A proline followed by an aspartate marks the most distinctive spot on this target. The pair sits in a loop that stands beside a helix and a patch of strand, so a binder must meet a rigid turn, a negative charge and a greasy surface within a short distance. The target is the archaeal rRNA small subunit methyltransferase F RNA-binding PUA-like domain-containing protein, and the sequence shown may be only one of its domains.

Target sequence: MQKLKILNTREKRNILDSLKQIYDFNDKLDGVLFLSSKQKLFLLTGGFDVIEKGEERQLRIDKAGLYIGKVMPDGIRLSVEGSQLIGPSAKKNILEISDEQVEPWVKGEDLELNESQQGGYYLVKHKKDFLGCTRIVRGTAQNLISKNRRIKTLNI

The binder is a nanobody, a single antibody domain that reaches its target mainly through three loops, CDR1, CDR2 and CDR3. Residues in both chains are numbered sequentially along the sequences shown.

Starting nanobody: QVQLQESGGGLVAAGGSLRLSCAASGNAKNLKLMGWYRQAPGKERELVASISDDGSTNYADSVKGRFTISRDNAKNTVYLAMASLKPEDTAVYYCAASMIYFGSSGVADEKNYAYWGQGTQVTVSS

Co-folded model of the target and the binder:
């Protein structure tokens, strides 16, 4: 298992402050937040065990924690599951996509936007469904779902 | 989005003092980490000082006792008070900030900072 850090009350508040600032999300996240060494954020509402091996404590999770996103210095790159958790209570930075955009999006393609859009993180929504998170750069909604840790030098 | 604007640079004699300011604008209300980097000609950019939203500070060894970082959260502004300046302090000074920081990784790692200013020149004459 990856070594996971349990977030304390201050660290959990920092995550909630980020979600409020970006998405105007004002609800609670019920459960325990864990952070991996690769900055992946998990929410666990089920049971878990702490297993001690010598001087180290390790976490055994009976059910997989919900992967909600990757922590970045400018926010959280929400996963699809994270967007479904956060989105219903979010009040800003929501990119509504058309019927025609859904298939390219779920297949991992970027979307070209027709109008000027302020850059930054957005929840991607189609009708009532949240389909993950994008970073909008120069009129392109970047698809972060399938290659969330890939660094691209050719971004425009 | 967050924009950072430095001010307060200039030319000063050795032993003198300067105070740099960096104002954060845009969506800047709760920046968790703010700091100052500097880059002298021909050198890599290095952390000078950082300050978290809880007031915890970190300083490069080369500036400890001479430089003081502070912040005014109401104004979203970070300051660097520089005293006993030396010619080797000559550099372009950059303000940097991040929205999220937990304090467990190396604070000097530039990957911890999402936002950067354009820089302000500090020149210390001998």

The proline and aspartate are the target's Pro73 and Asp74. In the starting complex they faced the binder's CDR3, where the backbones of Met99 and Ile100 hydrogen-bonded to the backbone of Pro73, and Ser98, Ala114 and Tyr115 lay close by. Further along CDR3, Phe102 sat in a greasy patch that included the target's Ile15, Leu35 and Val71. CDR1 met the target's helices: Asn27 bonded with Gln21, and Lys32 formed a salt bridge with Asp17. In CDR2, Asp53 and Asp54 both paired with the target's Arg10.

The structures and the effects on binding described here all come from computation, and no experiment has tested them. Each trial was compared with the best design so far, which changed only when a variant was predicted to bind better.

## Trial 1: Tyr115Val

The mutation replaced a CDR3 tyrosine with valine, and it is predicted to diminish binding severely. In the starting design, Tyr115 rested against the target's Asp74. With valine there, the model no longer settled on a dependable placement of the binder, so there are no new contacts to compare. A likely reason is that valine is smaller and lacks the aromatic ring that had covered this part of the loop. The starting design remained the best design so far.

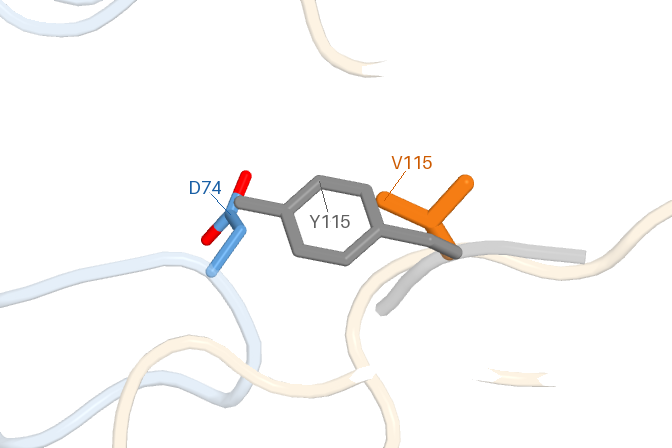
Close-up of Tyr115Val in CDR3, with the old side chain in gray, the new one in orange and the target's Asp74 in blue. These views use one predicted model apiece and draw its polar contacts as dashes; the text counts only contacts that most of the models share.

## Trial 2: Tyr113Lys

Here a nearby CDR3 tyrosine became lysine, and the predicted effect is strongly negative. Tyr113 had made only marginal contact with the target's Pro73, yet the variant gave no trustworthy arrangement of the two proteins. The contacts do not explain so large an effect. The tyrosine may matter more to the shape of CDR3 than to the target directly, but that is only an inference. The starting design was kept.

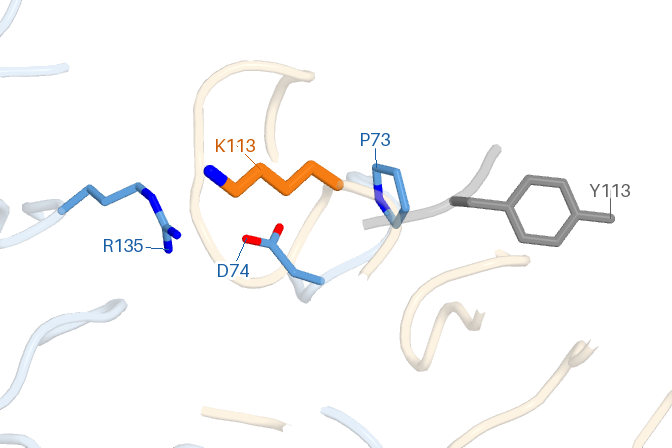
Close-up of Tyr113Lys, laid onto the earlier design's pose, with the target's Pro73, Asp74 and Arg135.

## Trial 3: Phe102Tyr

This mutation added a single hydroxyl group to the ring of Phe102, and predicted affinity is much lower. The phenylalanine had been in contact with the target's Glu11, Ile15, Leu35 and Val71, three of which are hydrophobic. For the tyrosine version, the modelled position of the binder could not be relied on. The probable problem is polarity, since a hydroxyl group is poorly suited to a mostly greasy surface. The starting design still stood as the best design so far.

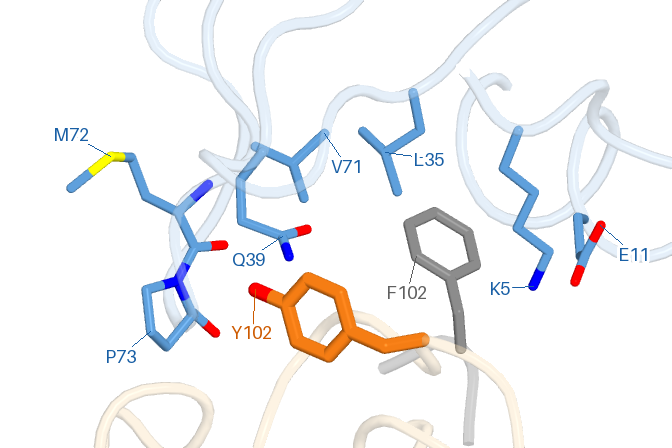
Close-up of Phe102Tyr, with target residues including Glu11, Leu35 and Val71.

## Trial 4: Ala114Lys

Replacing the small Ala114 of CDR3 with lysine is computed to be highly unfavorable. The alanine had fitted against the target's Pro73 and Asp74. A positive lysine beside a negative aspartate might look promising, but the model found no convincing pose for it. Size offers a plausible explanation: lysine is much longer than alanine, and the space next to the loop may not admit it. The starting design was again retained.

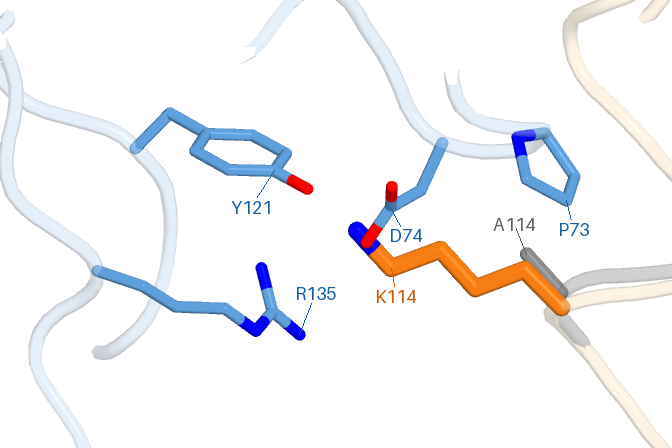
Close-up of Ala114Lys, laid onto the earlier design's pose, with the target's Pro73, Asp74, Tyr121 and Arg135.

## Trial 5: Met99Lys

This mutation put a charged side chain in place of a greasy one at the center of CDR3, and it is predicted to be deleterious. Met99 had touched the target's Ser18, Gln21, Ile22 and Asp74, while its backbone bonded with that of Pro73. Lys99 kept only a faint contact with Gln21, and the whole binder shifted. The shift brought some new contacts, including a hydrogen bond from the binder's Ser56 to the target's Arg10, but it cost Asn27 its contacts with Gln21. Lysine's charge probably suits the methionine's partly hydrophobic surroundings poorly. The starting design was carried forward once more.

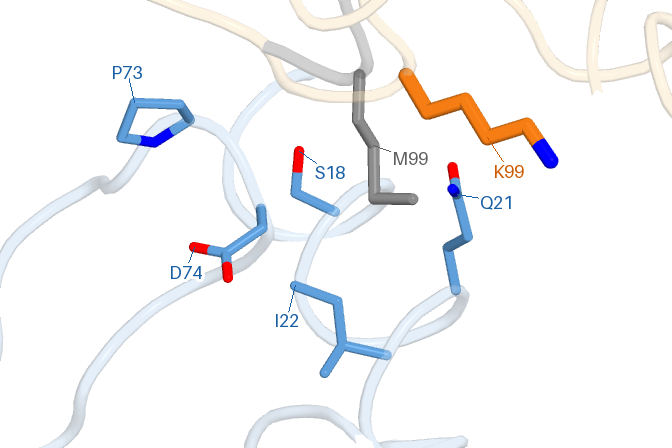
Close-up of Met99Lys, with the target's Ser18, Gln21, Ile22, Pro73 and Asp74.

## Trial 6: Ile100Val and Phe102Leu

Two CDR3 mutations were made together, and the pair is predicted to boost binding. Val100 kept the backbone pairing with the target's Pro73 and the contacts with Val71 and Gly75, giving up only the one with Ser18. Leu102 still met Glu11, Ile15 and Val71, exchanging Leu35 for Asn14. In CDR1, the backbone of the binder's Lys29 gained a hydrogen bond to Gln21. Both new side chains are slightly smaller but still hydrophobic, which plausibly suits this patch. The trial cannot show which of the two mattered, or whether both did. This double mutant became the best design so far.

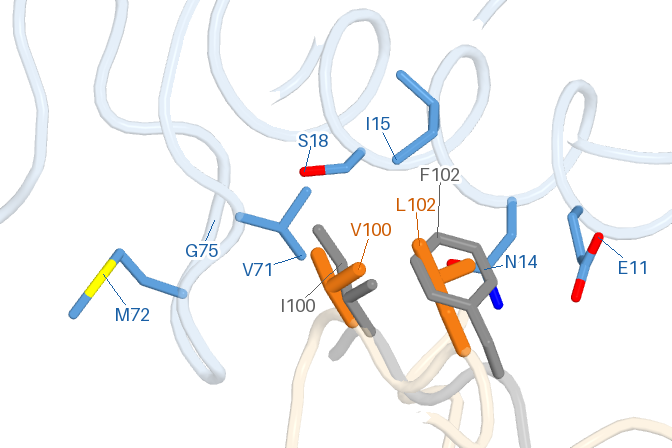
Close-up of Ile100Val and Phe102Leu, with target residues including Glu11, Ile15, Val71 and Gly75.

## Trial 7: Lys29Leu

The CDR1 lysine at position 29 became leucine, and the predicted effect is positive. The backbone hydrogen bond from this position to the target's Gln21 survived, as it could, because it does not depend on the side chain. The neighboring Asn30 added a backbone bond to the same glutamine, while Asn27 lost its contacts there. The lysine side chain had no recorded partner on the target, so removing an unpaired charge may have helped. The leucine version replaced its parent as the best design so far.

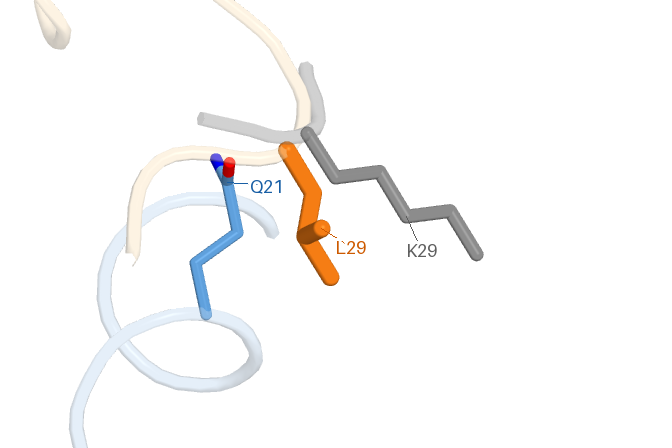
Close-up of Lys29Leu in CDR1, with the target's Gln21.

## Trial 8: Ala114Leu

Position 114 was tried again, this time with an uncharged side chain, and the mutation is predicted to be highly deleterious. As with lysine, the model could not place the binder with any assurance, and the alanine's contacts with the target's Pro73 and Asp74 had no reliable replacement. Leucine and lysine differ in charge but are both much larger than alanine, which strengthens the inference that size is the obstacle. The design from Trial 7 was kept.

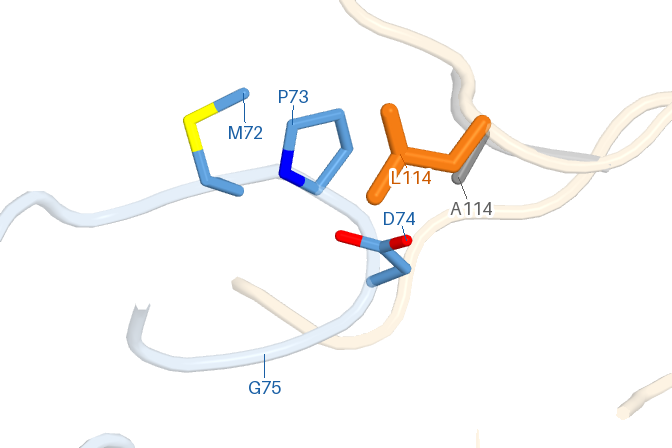
Close-up of Ala114Leu, laid onto the earlier design's pose, with the target's Met72, Pro73, Asp74 and Gly75.

## Trial 9: Leu29Phe and Ser104Arg

One mutation in CDR1 and one in CDR3 were combined, and predicted affinity is lower. Phe29 kept the backbone bond to the target's Gln21 and also laid its side chain against that residue. Ser104 had been hydrogen-bonded to the target's Gln39, whereas Arg104 scarcely met it. The lost bond is a possible reason, but the trial does not separate the two changes. The Trial 7 design remained the best design so far.

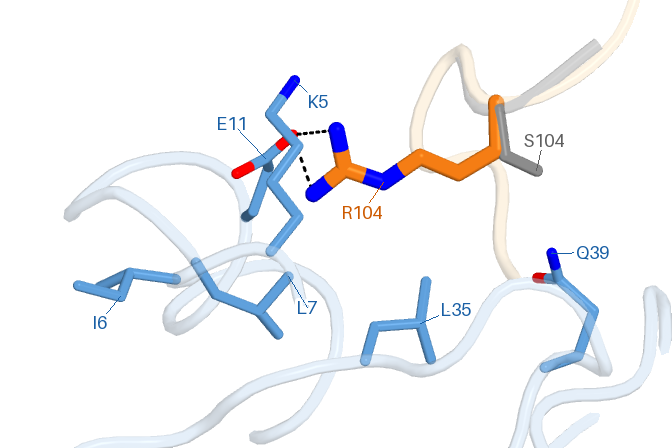
Close-up of Ser104Arg, with target residues including Glu11, Leu35 and Gln39.

## Trial 10: Ser98His

In this trial a small CDR3 serine became histidine, and the change is computed to be very unfavorable. Ser98 had nestled against the target's Pro73. With histidine, no pose emerged that could be trusted. The larger ring may simply be too bulky so close to the proline. The Trial 7 design went forward unchanged.

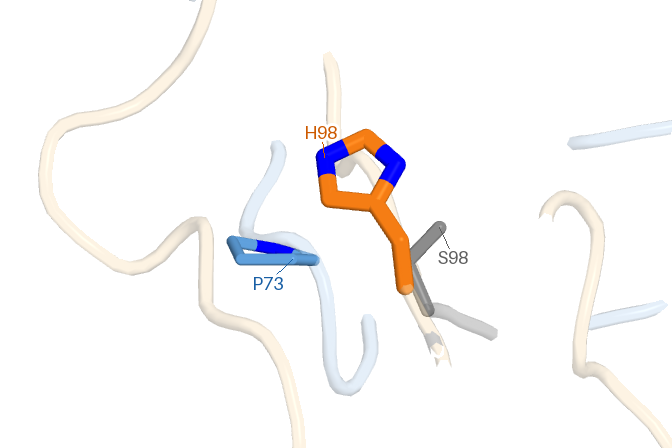
Close-up of Ser98His, laid onto the earlier design's pose, with the target's Pro73.

## Trial 11: Tyr101Gly

This mutation removed the whole side chain of Tyr101, and it is predicted to diminish binding. The backbone of Tyr101 had hydrogen-bonded to the target's Asn14, and Gly101 lost that bond. Losses spread to the backbone bonds between Val100 and Pro73 and between Leu29 and Gln21, although the side chain of Ser98 gained a bond to the backbone of Pro73. Glycine is unusually flexible, so CDR3 may have held its shape less well. The best design so far did not change.

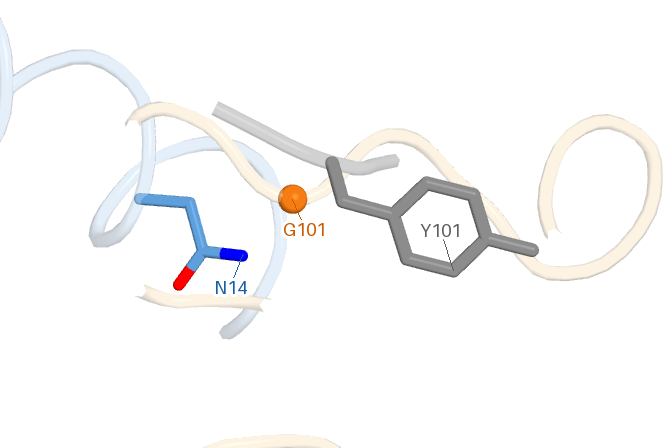
Close-up of Tyr101Gly, with the target's Asn14.

## Trial 12: Tyr115Asn

Tyr115 was now replaced with asparagine, and the predicted effect is strongly negative. The tyrosine's contact with the target's Asp74 again gave way to a model without a credible binding pose. Asparagine is polar and valine is not, yet both failed to stand in for tyrosine in the predictions. What they share is smaller size and the lack of an aromatic ring. The Trial 7 design kept its place.

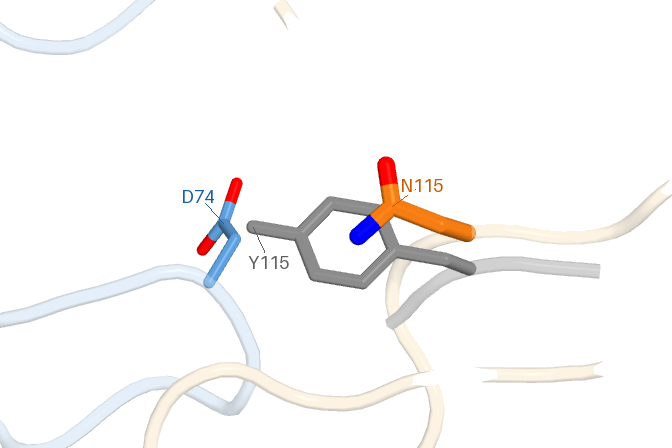
Close-up of Tyr115Asn, with the target's Asp74.

## Trial 13: Ser52Asp and Tyr101Asn

A CDR2 mutation was paired with another at position 101, and predicted affinity is far lower. Asp52 came no closer to the target's Arg10 than Ser52 had, so its negative charge gained no evident partner. Asn101 preserved the backbone bond to Asn14, but the backbone pairing between the binder's Val100 and the target's Pro73 disappeared, as did Asn30's bond to Gln21. Those losses may contribute, though the share of each mutation is unknown. The Trial 7 design was retained.

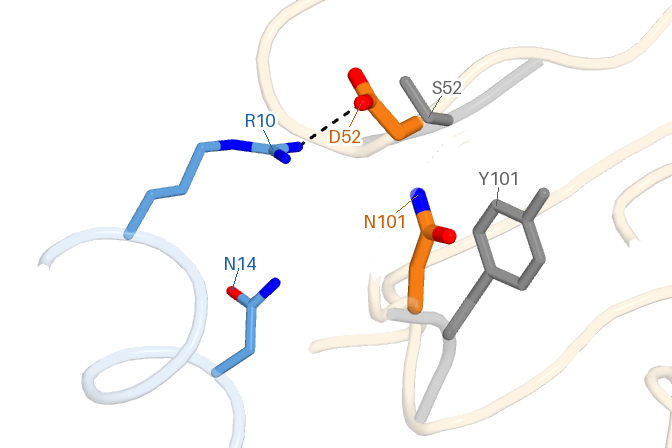
Close-up of Tyr101Asn and Ser52Asp, with the target's Arg10 and Asn14.

## Trial 14: Tyr113Met

Position 113 received methionine, an uncharged side chain, and the mutation is predicted to be deleterious. Both the old and the new residue made only slight contact with the target's Pro73. The recorded losses lay elsewhere: Leu29's backbone bond to Gln21 and Ser104's bond to Gln39. Why a change at position 113 should reach those sites is not clear from the contacts. The best design so far was still the one from Trial 7.

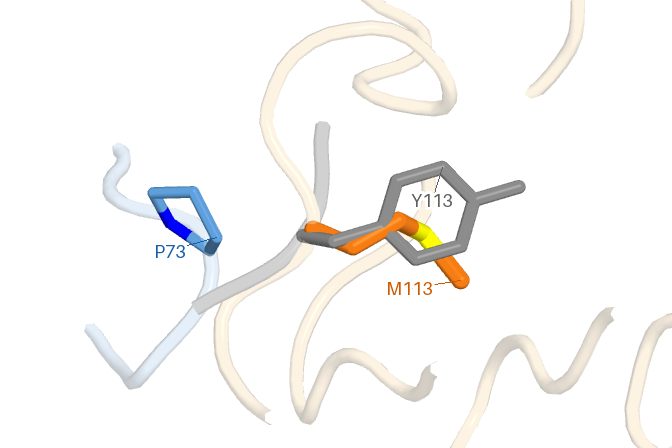
Close-up of Tyr113Met, with the target's Pro73.

## Trial 15: Lys32Gln

The CDR1 lysine at position 32 became glutamine, and the change is computed to be favorable, even though it gave up a salt bridge with the target's Asp17. Gln32 instead hydrogen-bonded to the backbone of Asn14 and to Ser18, and it stayed in contact with Asn14. Ser98 gained a bond to the backbone of Pro73, while Ser104 lost its bond to Gln39. A neutral, polar side chain that can bond with two neighbors may suit this stretch of helix better than a single charge pair. This variant became the best design so far.

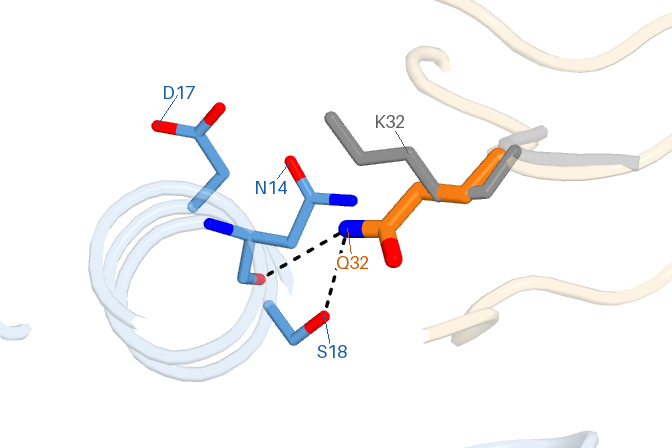
Close-up of Lys32Gln, with the target's Asn14, Asp17 and Ser18.

## Trial 16: Leu29Phe

Phenylalanine was placed at position 29 on its own, and predicted affinity is lower. Leu29's backbone bond to the target's Gln21 was lost, leaving only a glancing contact. In Trial 9 that bond had survived beside the same phenylalanine, so its loss cannot be the whole account. The greater bulk of the ring is a possible common cause. The design from Trial 15 was kept.

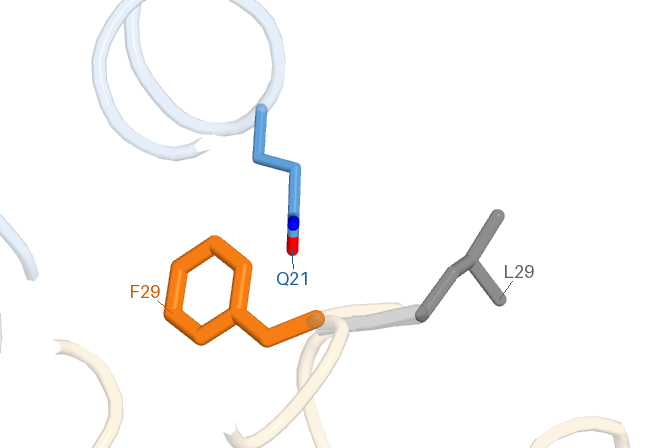
Close-up of Leu29Phe, with the target's Gln21.

## The final design

The overall best is the Trial 15 design, which carries Lys29Leu, Lys32Gln, Ile100Val and Phe102Leu. Its predicted affinity is far higher than that of the starting nanobody, and the model is confident of its interface.

Final nanobody: QVQLQESGGGLVAAGGSLRLSCAASGNALNLQLMGWYRQAPGKERELVASISDDGSTNYADSVKGRFTISRDNAKNTVYLAMASLKPEDTAVYYCAASMVYLGSSGVADEKNYAYWGQGTQVTVSS

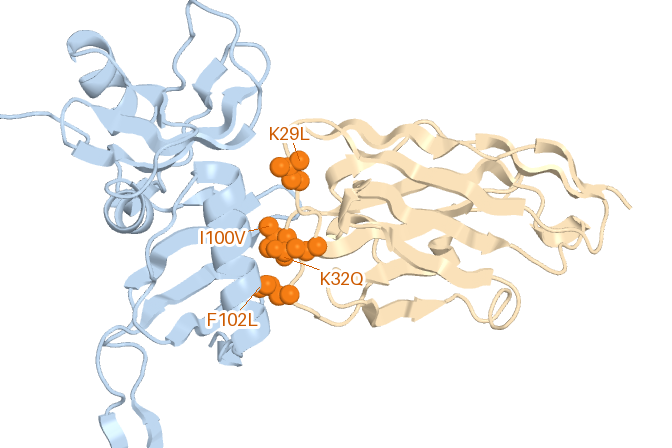
The whole final complex, with the target in pale blue, the binder in pale orange and the side chains that differ from the start as orange spheres.

## What this target wants from a binder

The predictions favor a CDR3 that fits closely around the target's Pro73 and Asp74. Position 115 calls for tyrosine, since neither a small greasy residue nor a small polar one replaced it. Position 114 should stay small, because both long side chains tried there were strongly unfavorable. Position 98 also seems to need a small residue, though only histidine tested this. Tyrosine is preferred at position 113 over lysine or methionine, for reasons the contacts leave open.

Facing the target's Ile15 and Val71, positions 100 and 102 favor hydrophobic side chains. Valine and leucine did well there as a pair, and the added hydroxyl of tyrosine at 102 is best avoided. Position 99 favors methionine over a charged lysine. At 101, glycine should be avoided, while the case against asparagine is less certain because it was tested only alongside Ser52Asp.

In CDR1, position 29 favors leucine over both lysine and the bulkier phenylalanine, and position 32 favors a neutral, hydrogen-bonding glutamine near Asn14 and Ser18. In CDR2, Asp54 keeps its salt bridge with the target's Arg10 in the final model. It was never varied, so its importance is expected from its charge rather than shown by a trial.